# Learning a SnoaL-Like Domain's Interface, One Replacement at a Time

The target is a SnoaL-like domain-containing protein from Actinomycetota.

Target sequence: MSRENVEIVRRIYAAWVAGSPVESDLLDSEIEWVNPEDAVETGVRRGRGAFASVAESLGDTFGDLRVDFERFIDVGDRVVVIGTMRGHGRGSGIEIERRQGYVWTIRDGRAVRFEWFSDPGAALEAAGLDRDR

Starting binder sequence: SNISYAEVYFIMKFKIDQGKGKTLEDKLKYAKELLKKEEAKKDGSKLQKLKIKALKDLIKDIEFRIKEKKQ

Here is the predicted structure of the unmutated complex.
């Protein structure tokens, strides 16, 4: 069950990295993409269509976009991911490289919520873990 | 080459959000630091000009958002 949640998250990321559609049965119809309230890009995007639109925008902007995974932590109905996002602007060549944290909430074999954090410790705290872990 | 302002704007916004600090005030400070560093390069390239324009536009947006929160 908990290993199953990590596998769901791995498959979502594999589709993203490949620039492929996420299998619709991995995502709840009302899945939330949550930007932090303090982000320049703020708000909550709801539904599979909005989720796919954000992923498409990232793929259109960045070439060689990838996440180098450090940890997957299974915590009840949540999966915390710590990794480094890398890529470059397709036209500009501007490089990005940032270690981040992500929290996925999984229910009934489907992702219902995705949150990102520029501070991996904040992702751990959001899932109820010690941020130094 | 054909460097899009829209791409540069999106990436500079992305970098500000991926930077250190959690509050909009922290993001504003970081955006201003990025602008200062970019202006100091003085290379005159199209990319530099687009980065400067994007950062100035983003700073205005962040400042507006901070002002809205103070209602």
């Amino acid at each position: 069950m908990s290993r199953e949640n990590v596998e769901i998250v791995r498959r979502i990321y594999a589709a993203w990295v490949a620039g492929s559609p996420v299998e619709s049965d991995l995502l709840d119809s009302e899945i939330e993409w949550v930007n932090p309230e303090d982000a320049v890009e703020t708000g909550v995007r709801r539904g599979r269509g909005a989720f796919a639109s954000v992923a498409e925008s990232l793929g259109d902007t960045f070439g060689d976009l990838r996440v180098d995974f450090e940890r997957f932590i299974d915590v009840g109905d949540r999966v915390v991911v710590i990794g480094t996002m890398r890529g470059h602007g397709r036209g500009s060549g501007i490089e990005i490289e940032r270690r981040q944290g992500y929290v996925w909430t999984i229910r009934d074999g489907r992702a219902v919520r995705f949150e990102w954090f520029s501070d991996p410790g904040a992702a751990l705290e959001a899932a109820g873990l010690d941020r130094d872990r | 080459s054909n460097i899009s302002y829209a791409e540069v704007y999106f990436i500079m916004k992305f970098k500000i959000d991926q930077g250190k600090g959690k509050t909009l005030e922290d993001k504003l400070k970081y955006a201003k630091e990025l602008l200062k560093k970019e202006e100091a390069k003085k290379d005159g390239s199209k990319l530099q000009k687009l980065k400067i324009k994007a950062l100035k536009d983003l700073i205005k947006d962040i400042e507006f958002r901070i002002k809205e929160k103070k209602q």

Every structure and outcome below is computed, not measured, so experiments could show different effects on binding.

## The Asp38–Thr42 loop and Arg98

Problem. The starting design is the first incumbent. Its Leu24, on helix 2, lies near the target's Asp38, Ala39 and Val40 but makes only glancing contact. The candidate is Leu24Asn. Is it an improvement or a regression in binding?

Solution. A regression, and a large one by prediction; the incumbent stays. The model gives no trustworthy placement for Asn24. Leu24's contacts with the target are too slight to explain the size of the drop. One possible inference is that a polar side chain suits the binder's own packing less well here.

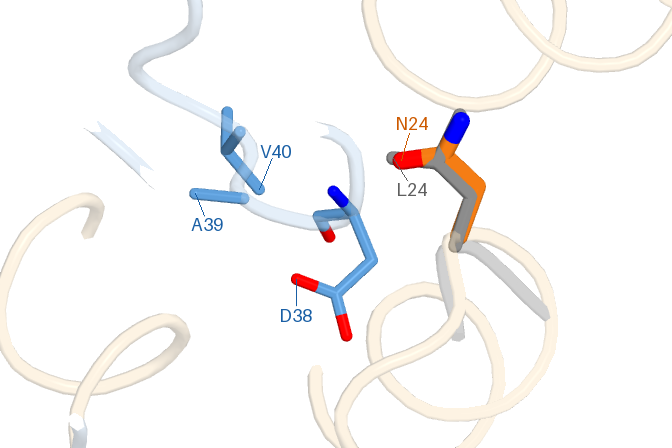
Leu24Asn, old side chain gray and new one orange, laid onto the earlier design's pose near the target's Asp38, Ala39 and Val40 in blue. Here and below, any dashes link polar atoms that lie close in one sampled model; a bond that most other predictions lack is treated as absent in the text.

Problem. Gln18, on the binder's helix 1, rests against the target's Arg98 and bonds to it through its own backbone. The candidate is Gln18Lys. Should it be considered a gain-of-binding variant?

Solution. No, it is predicted to lose binding, and the incumbent is kept. Lys18 has no reliably modelled position. A likely reason is charge: lysine brings a positive group close to Arg98, which is also positive.

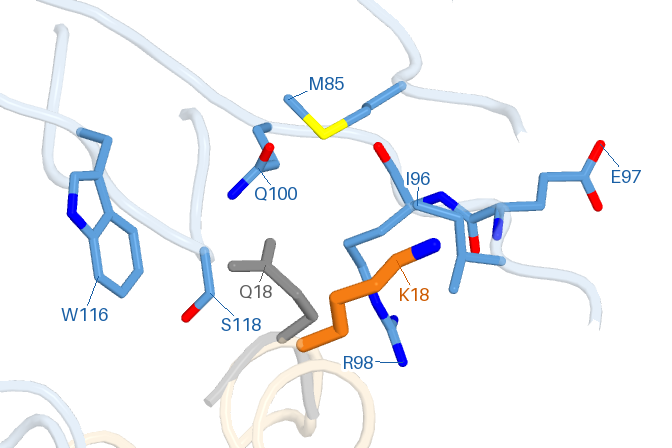
Gln18Lys laid onto the earlier design's pose, with the target's Met85, Ile96, Arg98, Trp116 and Ser118 among the residues drawn.

Problem. Arg65, on the binder's helix 3, uses its side chain to hydrogen-bond to the backbone of the target's Ala39 and Val40, and it also rests on Thr42. If you have time, could you check whether Arg65Lys gives the target a stronger partner than the incumbent?

Solution. No, a weaker one is predicted, so Arg65 stays. No confident placement emerges for Lys65. Both residues are positive, so charge alone probably isn't what matters; lysine has fewer hydrogen-bonding groups to offer the loop.

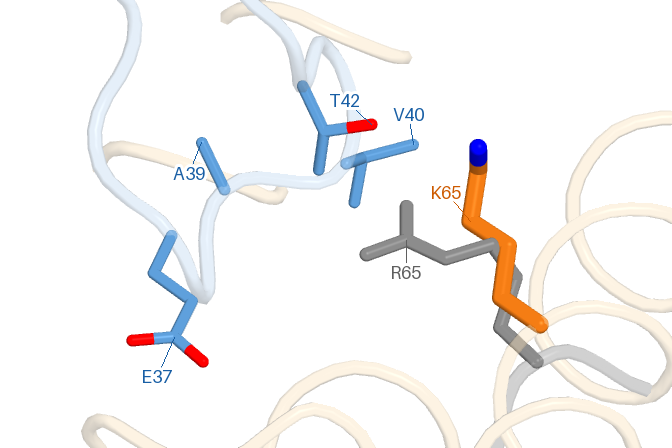
Arg65Lys beside the target's Glu37, Ala39, Val40 and Thr42.

## The Lys22 loop and the Leu61 site

Problem. Two replacements arrive together in the loop after the binder's helix 1: Gly19Leu + Lys22Asn. Gly19 only grazes the target's Arg98. Lys22 forms a salt bridge with Asp119 but also sits near the like-charged Arg131. Claim: this candidate and the incumbent bind the target about equally. True or false?

Solution. True, as far as the prediction goes, and the incumbent remains. Leu19 finds no lasting contact, and Asn22 merely brushes Asp38. The salt bridge is gone, yet little changes overall, perhaps because Lys22's attraction to Asp119 was partly offset by repulsion from Arg131.

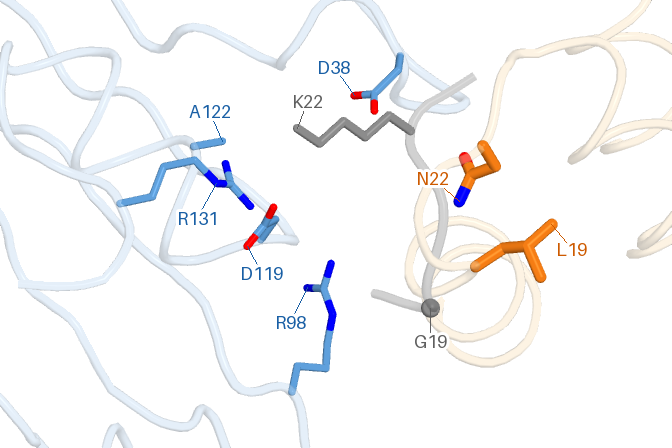
Gly19Leu + Lys22Asn near the target's Asp38, Arg98, Asp119, Ala122 and Arg131.

Problem. Asp61, on the binder's helix 3, has no steady contact with the target. The candidate is Asp61Leu. Compared with the incumbent, is it an improvement or a regression?

Solution. A plain improvement, by prediction, and Asp61Leu is carried forward. Leu61 now rests on the target's Val40 and Glu41. Elsewhere, the binder's Lys15 side chain gains a hydrogen bond to the backbone of Glu95. The benefit plausibly comes from replacing a negative charge near Glu41 with a greasy side chain that can cover Val40.

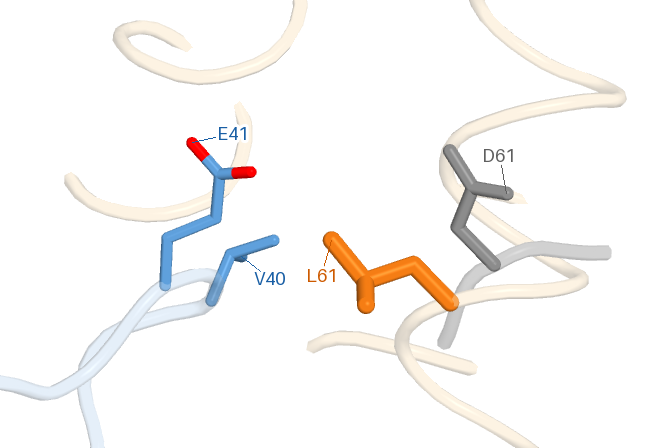
Asp61Leu beside the target's Val40 and Glu41.

## Helix 1 against the target's helix and strands

Problem. Phe14, midway along the binder's helix 1, presses on the target's Met85 and Ile96, both on strands. The candidate is Phe14Pro. Should it count as a gain-of-binding variant?

Solution. No, a large loss of binding is predicted, and the incumbent keeps Phe14. Pro14 touches Arg98 instead, while neighboring Phe10, Ile11 and Met12 each give up a contact. Proline disrupts helices, so the damage probably reaches beyond one side chain.

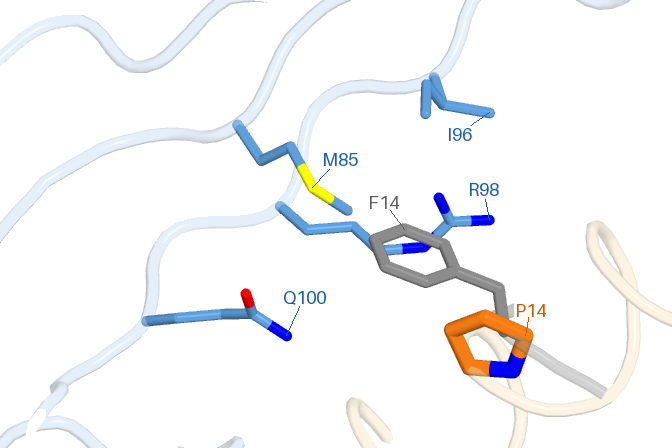
Phe14Pro near the target's Met85, Ile96, Arg98 and Gln100.

Problem. Phe10, one turn earlier on the same helix, covers the target's Leu58, Thr61 and Phe62. Could you check whether Phe10Leu makes a stronger partner than the incumbent?

Solution. Yes, a stronger partner is predicted, and Phe10Leu joins Asp61Leu in the new incumbent. Leu10 itself touches only Thr61. Around it, Phe14 reaches Leu58, and Glu7 gains contact with Thr61 and a side-chain hydrogen bond to the backbone of Arg90. Other contacts disappear, so the tally does not clearly explain the gain; a smaller side chain may simply let its neighbors settle better.

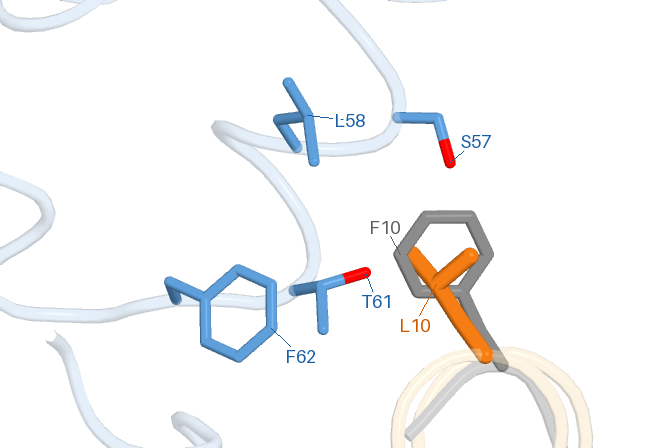
Phe10Leu near the target's Ser57, Leu58, Thr61 and Phe62.

Problem. Glu7, near the start of the binder's helix 1, hydrogen-bonds through its side chain to the backbone of the target's Arg90, Gly91 and Ser92, and to Ser92 itself. Ile62, on helix 3, rests on Val40. The candidate is Glu7Gln + Ile62Leu. Claim: it and the incumbent bind about equally. True or false?

Solution. False; the candidate is predicted to bind far worse, and the incumbent stands. Gln7 turns to the backbone of Asp60 and keeps Thr61, but leaves the glycine-rich loop. Leu62 still covers Val40. The lost Glu7 network is the more visible change, though the pair was never separated, so neither replacement can be blamed alone.

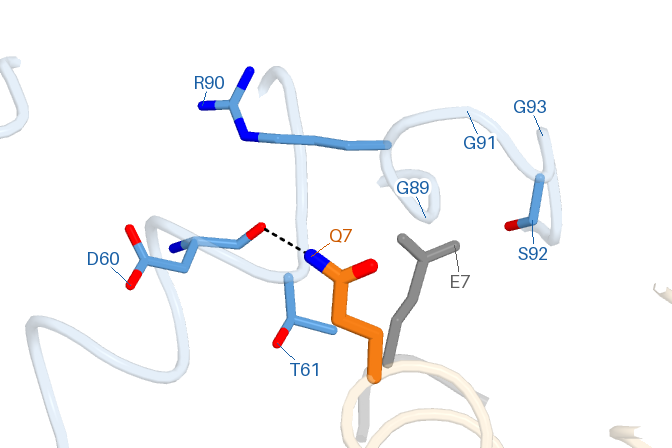
Glu7Gln near the target's Asp60, Thr61, Gly89, Arg90, Gly91, Ser92 and Gly93.

Problem. Leu61, now part of the incumbent, rests on the target's Glu41. The candidate is Leu61Gly. Improvement or regression?

Solution. A regression, predicted to be large, so Leu61 stays. The binder shifts to a different pose, in which Gly61 only skims Asp60 and Thr61. Glycine offers no side chain to cover the target and also tends to loosen a helix; either could contribute.

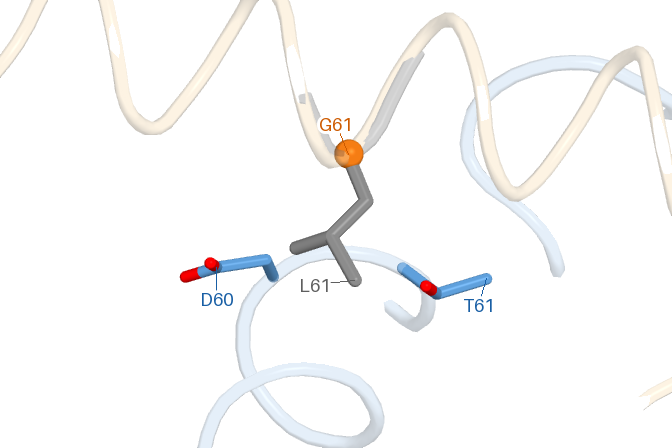
Leu61Gly, with the old binder laid onto the new pose, near the target's Asp60 and Thr61.

Problem. In the current incumbent, Phe14 touches the target's Leu58, Phe62, Met85 and Arg98. The candidate is Phe14Asp. Is this a gain-of-binding variant?

Solution. No, binding is predicted to be neutral, and the incumbent is retained. Asp14 gives up the greasy contacts but forms a salt bridge with Arg98. That opposite-charge pairing may roughly repay what the aromatic ring provided.

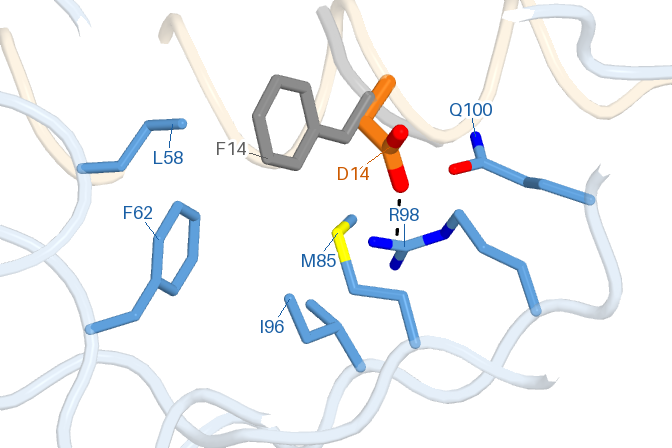
Phe14Asp near the target's Leu58, Phe62, Met85, Ile96, Arg98 and Gln100.

## The Gly89–Ser92 stretch and its neighbors

Problem. Glu7 still holds its hydrogen bonds to the target's Arg90, Gly91 and Ser92, while Lys51 on the binder's helix 3 lies against Ile94. The candidate is Glu7Pro + Lys51Ile. Does it give the target a stronger partner than the incumbent?

Solution. No, a weaker one, according to the prediction; the incumbent is unchanged. Pro7 keeps only Thr61, while Ile51 still covers Ile94. Proline cannot replace glutamate's side-chain hydrogen bonds, a likely part of the loss, but the two replacements were tested only together.

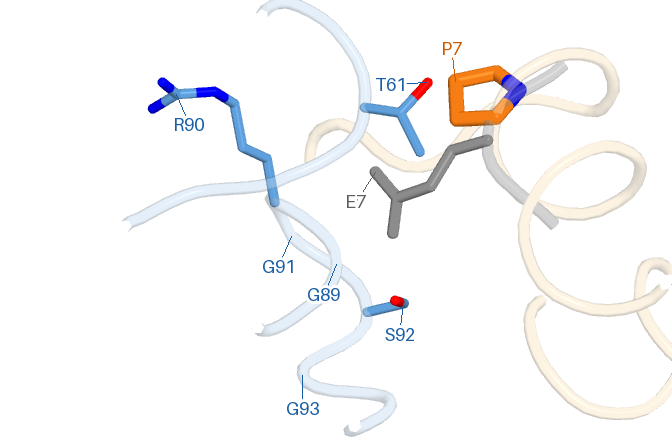
Glu7Pro near the target's Thr61, Gly89, Arg90, Gly91, Ser92 and Gly93.

Problem. Lys15, on the binder's helix 1, grazes the target's Ile94 and Glu95; Leu61 rests on Glu41. The candidate is Lys15Leu + Leu61Phe. Claim: it binds about as well as the incumbent. True or false?

Solution. True, about equally, by prediction, so neither replacement is adopted. Leu15 has no steady contact, whereas Phe61 covers both Val40 and Glu41. The larger ring brings more contact without a predicted net gain. Because the pair came together, a small effect of one could be hiding the other's.

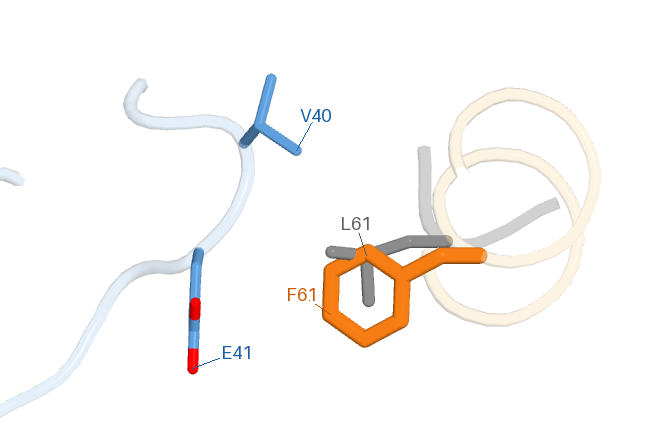
Leu61Phe beside the target's Val40 and Glu41.

Problem. Lys15 appears again, this time alone, as Lys15Ile. The old side chain lightly touches the target's Ile94 and Glu95. Is the candidate better or worse than the incumbent, or neither?

Solution. Neither; it is predicted to perform on par, and Lys15 remains. Ile15 just grazes Ile94. With so little contact before or after, a change of charge and shape here probably has little to act on.

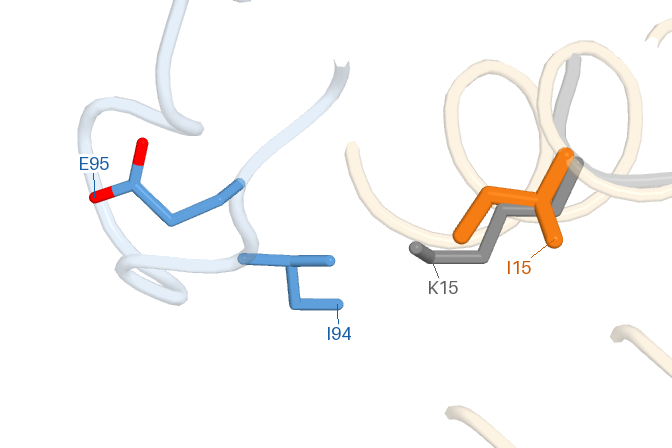
Lys15Ile near the target's Ile94 and Glu95.

Problem. Ile3, in the loop before the binder's helix 1, touches the target's Gly91 and Ser92, next to the hydrogen bonds made by Glu7. The candidate is Ile3Met + Glu7Lys. Should it be considered a gain-of-binding variant?

Solution. No, it is predicted to lose a great deal of binding, and the incumbent stays. Met3 keeps Gly91 only, and Lys7 hardly meets Asp60 and Thr61. Lysine reverses glutamate's charge, which may be poorly suited to a site beside Arg90. The share due to Ile3Met is unknown.

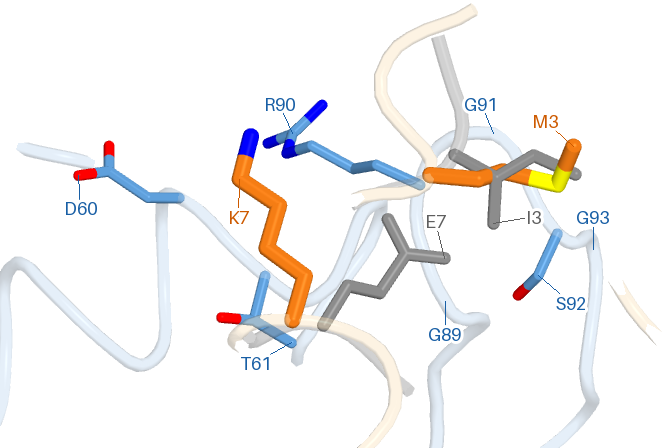
Ile3Met + Glu7Lys near the target's Asp60, Thr61, Gly89, Arg90, Gly91, Ser92 and Gly93.

Problem. Tyr9 brushes the target's Glu41, and Leu10 rests on Thr61; both are on the binder's helix 1. Does Tyr9Phe + Leu10Phe give the target a stronger partner?

Solution. No, the prediction is a weaker one, and Leu10 is kept. Phe9 has no steady contact. Phe10 recovers Leu58, Thr61 and Phe62, yet Glu7 loses Thr61 and Phe14 loses Leu58. The ring may crowd its neighbors, although Tyr9Phe could also contribute.

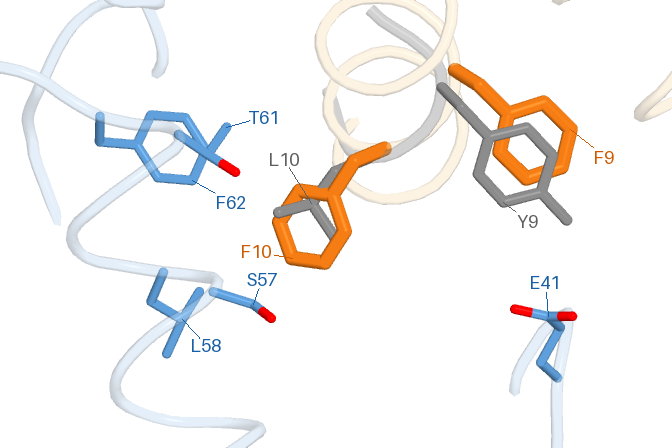
Tyr9Phe + Leu10Phe near the target's Glu41, Ser57, Leu58, Thr61 and Phe62.

Problem. Asp17, on the binder's helix 1, touches the target's Ala39, Val40 and Trp116. Its side chain hydrogen-bonds to Val40's backbone, and its own backbone bonds to Ser118. Claim: the Asp17Asn candidate and the incumbent bind about equally. True or false?

Solution. True, the two are predicted to be about equal, and Asp17 stays. Asn17 reproduces every one of those contacts. The residues are nearly the same size and both can hydrogen-bond, so the negative charge itself seems to matter little here.

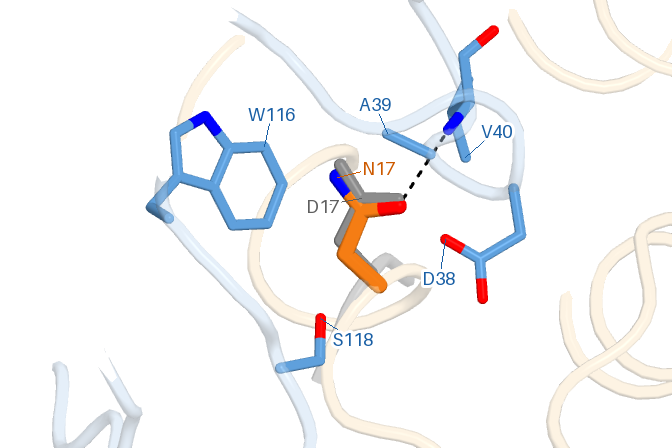
Asp17Asn near the target's Asp38, Ala39, Val40, Trp116 and Ser118.

## Along the length of helix 1

Problem. Phe14 covers the target's Leu58, Phe62, Met85 and Arg98. One turn on, Gln18 rests on Arg98 and its side chain hydrogen-bonds to the backbone of Arg99 and Ser118. The candidate is Phe14Met + Gln18Met. Improvement or regression?

Solution. An improvement is predicted, and both replacements enter the incumbent. Met14 keeps Leu58 and Phe62, while Met18 spreads over Met85, Ile96 and Arg98 and bonds to Arg98 through its backbone. Added greasy contact with Met85 and Ile96 may outweigh Gln18's lost hydrogen bonds. The two replacements share the credit.

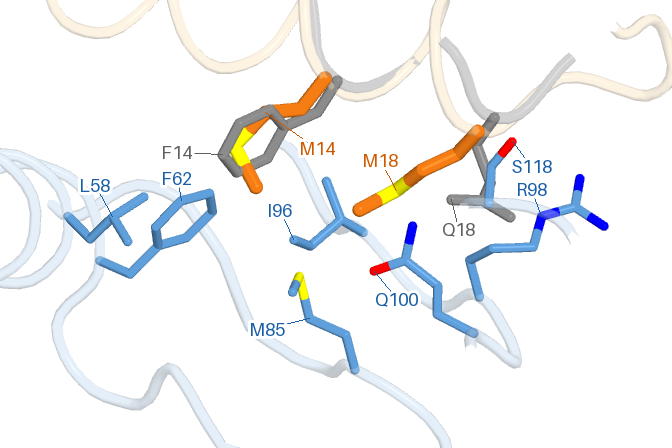
Phe14Met + Gln18Met near the target's Leu58, Phe62, Met85, Ile96, Arg98, Gln100 and Ser118.

Problem. Glu7 hydrogen-bonds through its side chain to the backbone of the target's Gly91 and Ser92, and to Ser92 itself. Lys15 rests on Ile94 and bonds to Glu95's backbone. The candidate is Glu7Asp + Lys15Arg. Is it a gain-of-binding variant?

Solution. No, it is predicted to lose binding, and the incumbent holds. Asp7 bonds to Thr61 instead, and Arg15 only skims Ile94, Glu95 and Ile96. Aspartate keeps the charge but is shorter, so it may not reach the loop as glutamate does. Lys15Arg may also play a part.

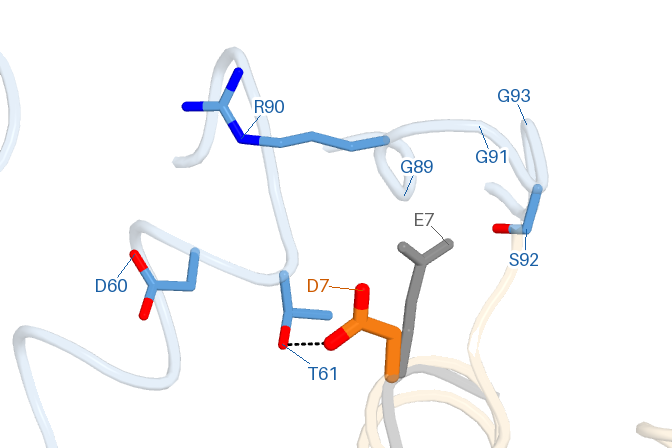
Glu7Asp near the target's Asp60, Thr61, Gly89, Arg90, Gly91, Ser92 and Gly93.

The best design overall carries Asp61Leu + Phe10Leu + Phe14Met + Gln18Met, and is predicted to bind far better than the starting design.

Final binder sequence: SNISYAEVYLIMKMKIDMGKGKTLEDKLKYAKELLKKEEAKKDGSKLQKLKIKALKDLIKLIEFRIKEKKQ

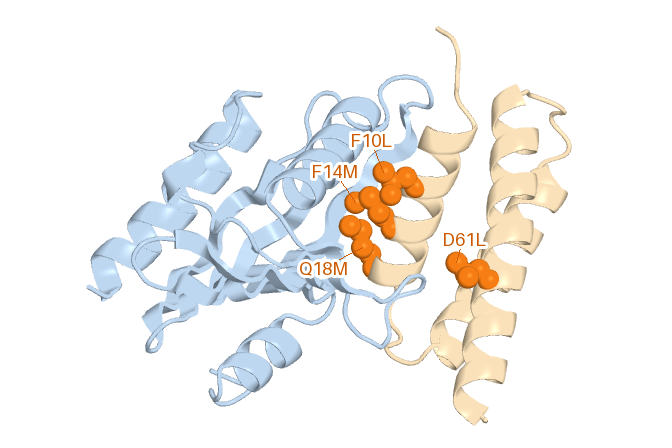
The whole final complex, target pale blue and binder pale orange, with the side chains that differ from the start shown as orange spheres.

## What this target wants from a binder

The predictions favor a helix 1 with a glutamate at its start and modest greasy side chains along its middle. Glu7 meets the target's Gly89–Ser92 stretch; every candidate that replaced it, with glutamine, proline, lysine or aspartate, was predicted to be weaker. Each included a second replacement, so the case for Glu7 is consistent rather than isolated.

At position 10, leucine is favored over phenylalanine, even though it touches less of the target. Position 14 tolerates phenylalanine or aspartate about equally, and methionine was favored in company with Met18. Proline there is best avoided. At position 18, beside Arg98, avoid lysine; methionine looks promising, with its credit shared.

The target's Glu37–Thr42 loop favors Arg65, whose side chain bonds to the loop's backbone, and a greasy residue at position 61. Leucine improved on aspartate there, glycine was much worse, and phenylalanine brought no clear gain. Position 17 accepts aspartate or asparagine. Leu24 is worth keeping, although its contacts do not show why.

Lys15 looks replaceable by isoleucine, and the Lys22 salt bridge seems to add little. The broader lesson is that counting contacts can mislead: the predictions favor side chains that fit their surroundings over those that simply touch more.